User: Here are a target, a DUF3297 family protein from Oceanospirillaceae, and a nanobody designed against it.

Target: MSDSKPELPNHLSINPRSPHYVEACFEFDIGIRFKGKERTDVEEYNISEGWVKVASPTAKDRFGRPLLMKLKGEVEAFYK

Starting nanobody: QVQLVESGGGLVQPGGSLRLSCAASGFKISLYYMYWVRQAPGKGPEWLSHMNPFGLPTKYTDSVKGRFTISRDNAKNTLYLQMNSLKPDDTAVYYCVAQRSRDSSRFYWGQGTQVTVSS

How does the nanobody sit?

Model: All structures and outcomes here are computed predictions, and real binding may differ. Numbering runs sequentially along each chain, without an antibody scheme.

CDR2 lies against a hydrophobic patch, with the binder's F54 among the target's L12, I14, F26, I30, V42, E43 and Y45. CDR1 meets the target's helical E23 and F26, while CDR3 reaches its P16, E43, P66 and L68. The framework's R72 forms a salt bridge with the target's D29.

User: What happens if the nanobody gets the swaps S30R and L56I?

Model: This mutant is far less likely to bind, by the model. S30 hydrogen-bonds to the backbone of the target's F26, and L56 rests on its T40 and V42. The mutant has no reliable placement, so neither swap can be singled out.

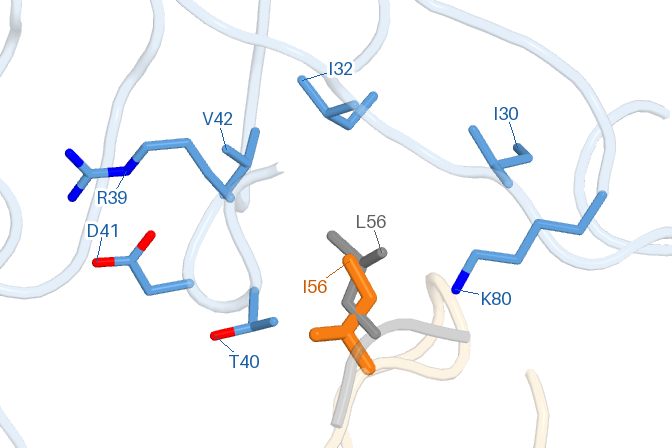
L56I near the target's T40 and V42, with the old side chain gray, the new one orange and target residues blue. Only one of the repeated predictions is pictured each time, with dashes for its possible hydrogen bonds; the text counts only contacts that most of the models share.

User: What about P53V with R102Y?

Model: Predicted affinity decreases sharply, and no convincing pose emerges. P53 sits against the target's I14 and F26, while R102 pairs with its E43, hydrogen-bonds to the P66 backbone and touches L68. Tyrosine cannot form that salt bridge, though losing proline's rigidity could also matter.

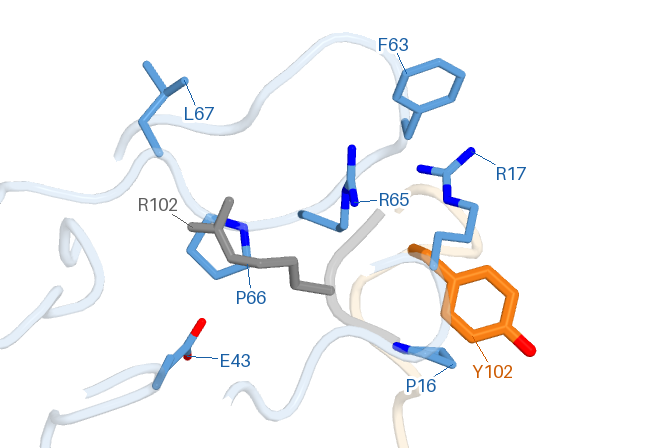
R102Y with the target's E43, P66 and L67.

User: And P57A?

Model: It comes out ahead in the prediction and becomes the running best. Alanine gives up proline's packing on the target's T40 but keeps the backbone hydrogen bond to it. Removing the ring may let the loop settle more comfortably.

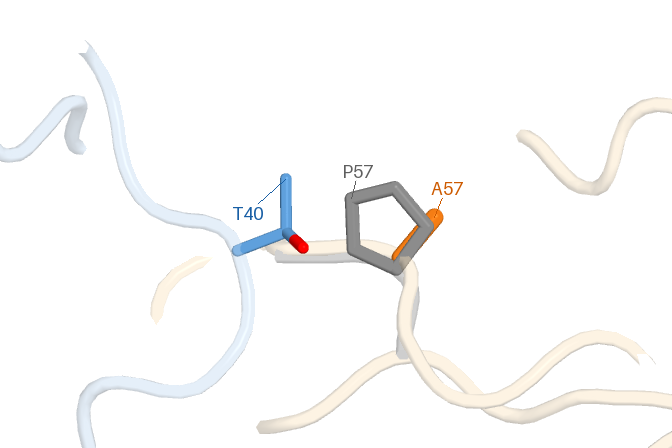
P57A beside the target's T40.

User: How does L56F do on that background?

Model: It underperforms badly in silico. Phenylalanine keeps leucine's contacts with the target's T40 and V42 and also reaches I32. The contacts don't explain the drop, but the ring may be an awkward fit.

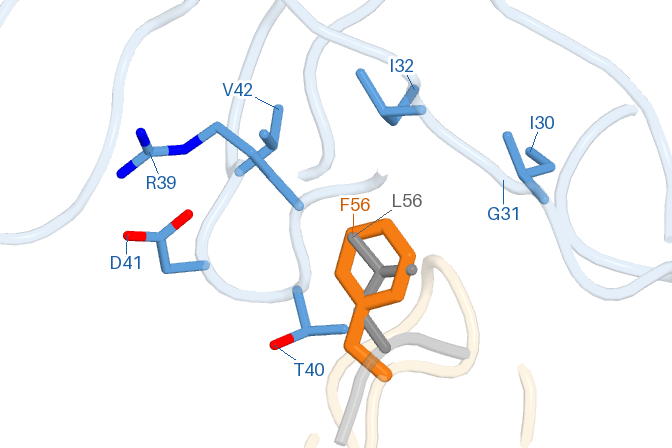
L56F near the target's I32, T40 and V42.

User: What do T58Y and S105D do?

Model: The modelled interface improves, so both join P57A in the running best. T58 touches the target's T40 and D41, whereas Y58 lies against D41 alone. Neither serine nor aspartate at CDR3 position 105 holds a steady contact. The source of the gain is unclear.

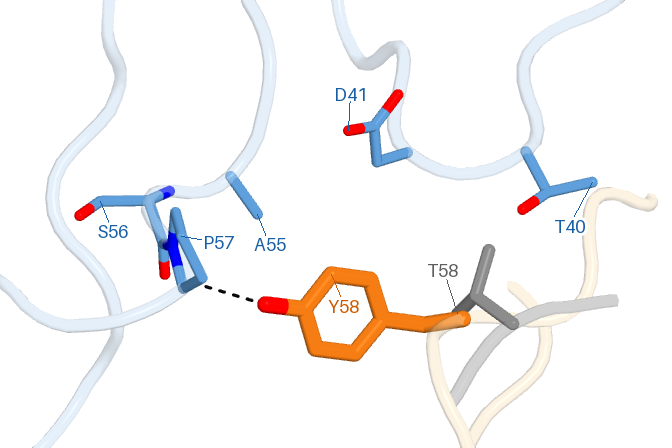
T58Y with the target's T40 and D41.

User: Suppose F54A is paired with D103T.

Model: The mutant falls far behind in the prediction, with no dependable pose. Alanine removes the ring filling the target's hydrophobic patch, which in the running best includes I32. Threonine removes the charge behind D103's salt bridge to the target's R17. Either loss could be costly.

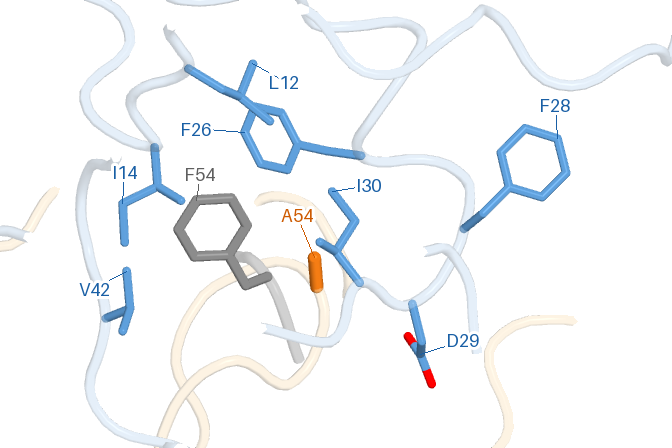
F54A among the target's L12, I14, F26, I30 and V42.

User: How about F54V with G55N?

Model: By the model, binding is much less likely, and the nanobody finds no settled position. Valine is hydrophobic but lacks phenylalanine's reach. G55 only grazes the target's D29, yet glycine's flexibility may help the loop turn, so both swaps are suspects.

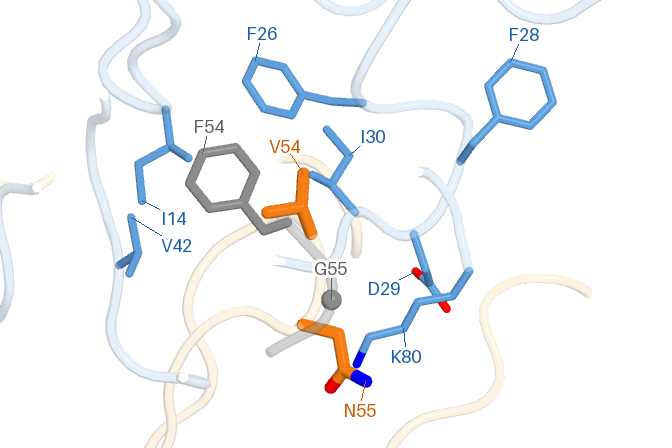
F54V and G55N near the target's F26, D29, I30 and V42.

User: What comes of L31M and N52G?

Model: The modelled interface deteriorates severely, leaving no trustworthy pose. L31 leans on the target's E23, while N52 touches its I14 and hydrogen-bonds to the V42 backbone. Glycine has no side chain for either job, though methionine may share the blame.

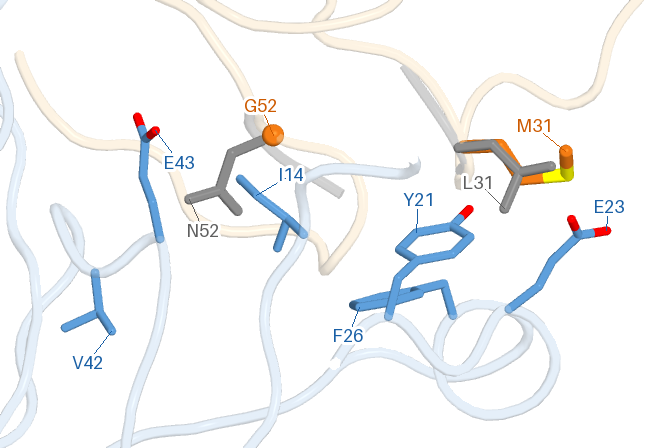
L31M and N52G laid onto the earlier design's pose, near the target's I14, E23 and V42.

User: And L31M with L56V?

Model: There is a large decrease in predicted affinity. The leucines rest on the target's E23 and T40 respectively, and the mutant cannot be placed reliably. Methionine is more flexible and valine shorter, so either might loosen the packing.

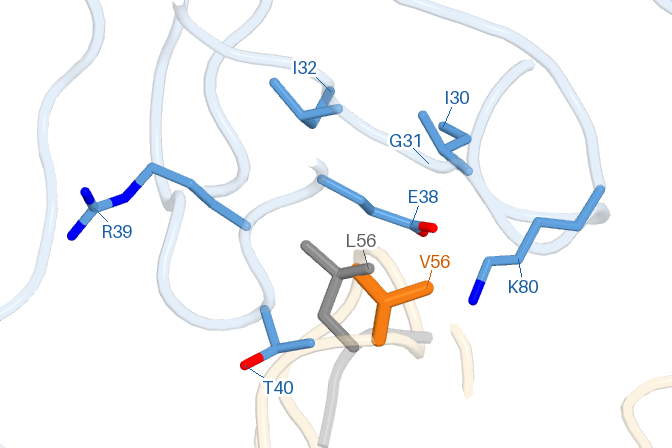
L56V near the target's I32, R39 and T40.

User: What does F54L do alone?

Model: It comes out far behind in the prediction. Leucine keeps the backbone hydrogen bond with the target's I30 and still touches I14, F26, I30 and V42, but loses L12, I32, E43 and Y45. The binder's L31 picks up the target's F26, without making up the difference. The patch appears to need the aromatic ring's size and shape as well as its hydrophobicity.

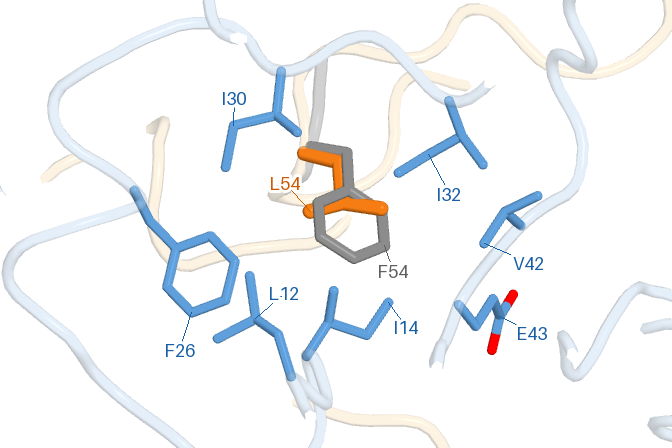
F54L among the target's L12, I14, F26, I30, I32 and V42.

User: What about P53I with A57G?

Model: In silico, the pair underperforms by a wide margin. Isoleucine meets the target's I14 and F26 just as proline does. Glycine loses alanine's backbone hydrogen bond to the target's T40, merely brushing T40 and D41. Both swaps could make CDR2 floppier, and their effects can't be separated.

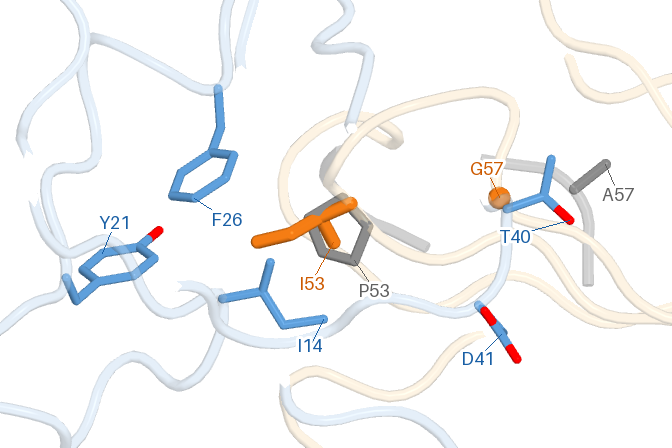
P53I and A57G with the target's I14, F26, T40 and D41.

User: And L56I by itself?

Model: Predicted affinity decreases steeply. Isoleucine still touches the target's T40, but the binder's Y33 stops packing against the target's E43. Branching closer to the backbone may shift the fit. Together with L56F, this suggests that leucine's particular shape matters.

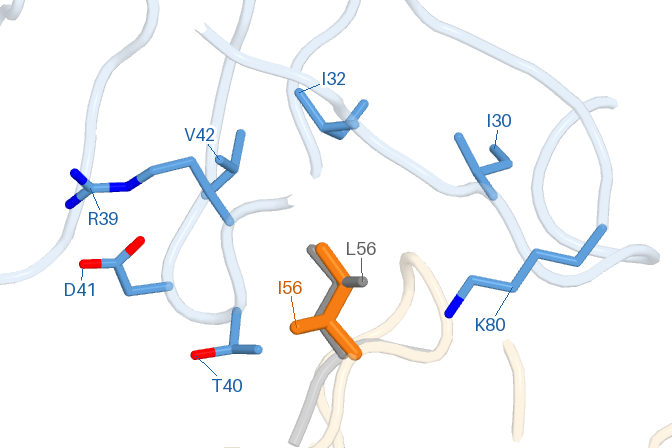
L56I beside the target's I32, T40 and V42.

User: How does P53I fare with R100E?

Model: The model makes this mutant far less likely to bind and gives it no clear pose. P53 contacts the target's I14 and F26, while R100 lies on its P16 and hydrogen-bonds to Y21. Glutamate shortens that side chain and reverses its charge. Every mutant so far that replaces P53 does poorly, but each carries another swap.

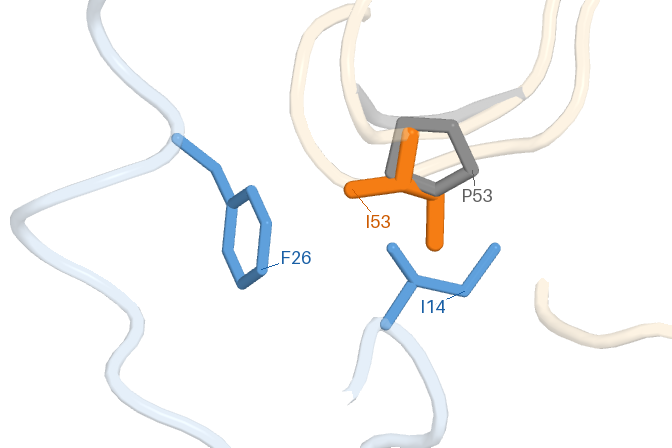
P53I with the target's I14 and F26.

User: What happens with A57Y?

Model: It comes out behind in the prediction. The backbone hydrogen bond to the target's T40 survives, and the ring adds no contact. Since alanine beats both proline and tyrosine, a small side chain seems to suit this backbone-mediated contact.

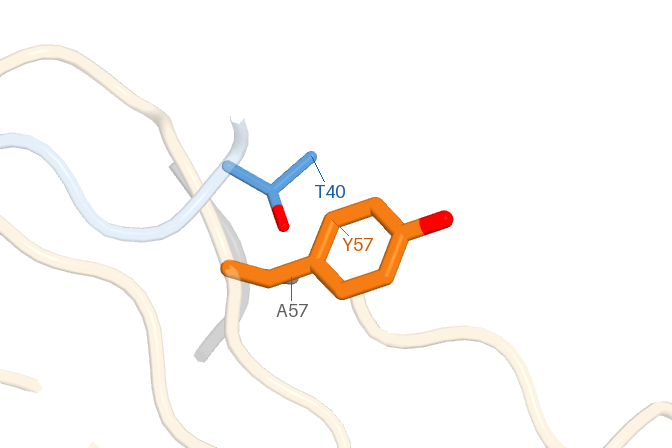
A57Y beside the target's T40.

User: And F54Q with L56F?

Model: The modelled interface deteriorates drastically, with no credible pose. Glutamine replaces the ring in the target's hydrophobic patch with a polar group, probably a poor match. L56F, at the contact with the target's T40, is already harmful alone, so glutamine's share is unknown.

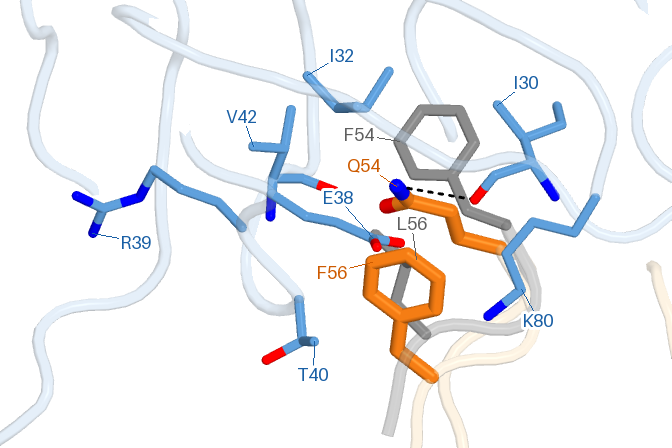
F54Q and L56F near the target's I30, I32, T40 and V42.

User: What do S30Y and Q99R do?

Model: This mutant outperforms the running best in silico and takes its place. Y30 trades serine's hydrogen bond to the target's F26 backbone for packing on F26 and E27. Q99 has no steady contact, while R99 sits near the target's R65, a potentially repulsive pairing.

Elsewhere, the binder's L31 gains packing on the target's F26, and its R72 and K59 hydrogen-bond to the backbones of the target's F26 and P57, respectively. The binder's K28 loses a salt bridge to the target's E27. Better coverage of F26 is a plausible benefit, but neither swap is tested alone.

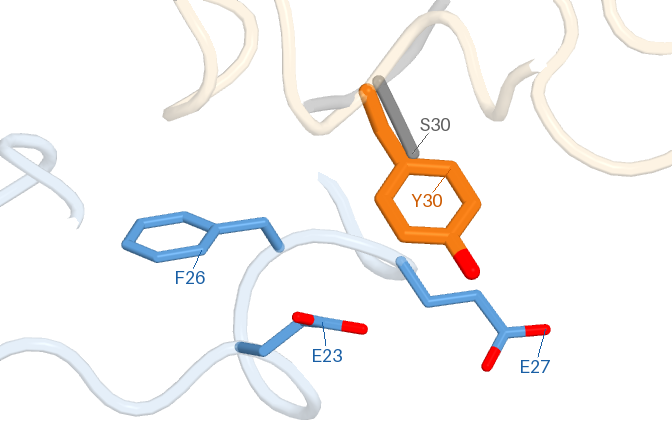
S30Y with the target's E23, F26 and E27.

User: Which design is best overall, and what does this target want?

Model: The best carries S30Y, P57A, T58Y, Q99R and S105D. It comes out far ahead of the start in the prediction, with a confidently modelled interface.

Final nanobody: QVQLVESGGGLVQPGGSLRLSCAASGFKIYLYYMYWVRQAPGKGPEWLSHMNPFGLAYKYTDSVKGRFTISRDNAKNTLYLQMNSLKPDDTAVYYCVARRSRDSDRFYWGQGTQVTVSS

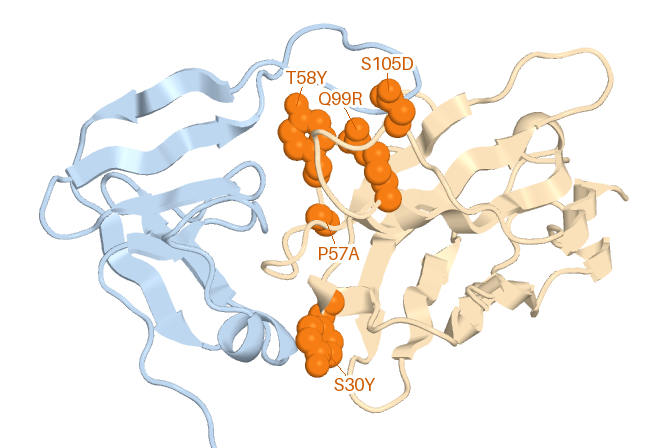
The final complex, with the target pale blue, the binder pale orange and side chains that differ from the start as orange spheres.

The predictions favor a CDR2 built around an aromatic F54, filling the patch lined by the target's L12, I14, F26, I30, I32 and V42. They also favor leucine at binder position 56, against the target's T40 and V42, and a small alanine at 57, with its backbone bonded to T40. These preferences have the support of single swaps.

With less certainty, they favor keeping the binder's N52, P53 and G55, and placing its Y30 and L31 on the target's F26 and its Y58 on the target's D41. In the best design, the binder's R72, R102 and D105 pair with the target's oppositely charged D29, E43 and R65, though none is tested alone.

The predictions weigh against shrinking F54, putting isoleucine or phenylalanine at 56, and adding bulk at 57. Even a conservative hydrophobic swap can be costly when it changes the shape CDR2 presents to this target.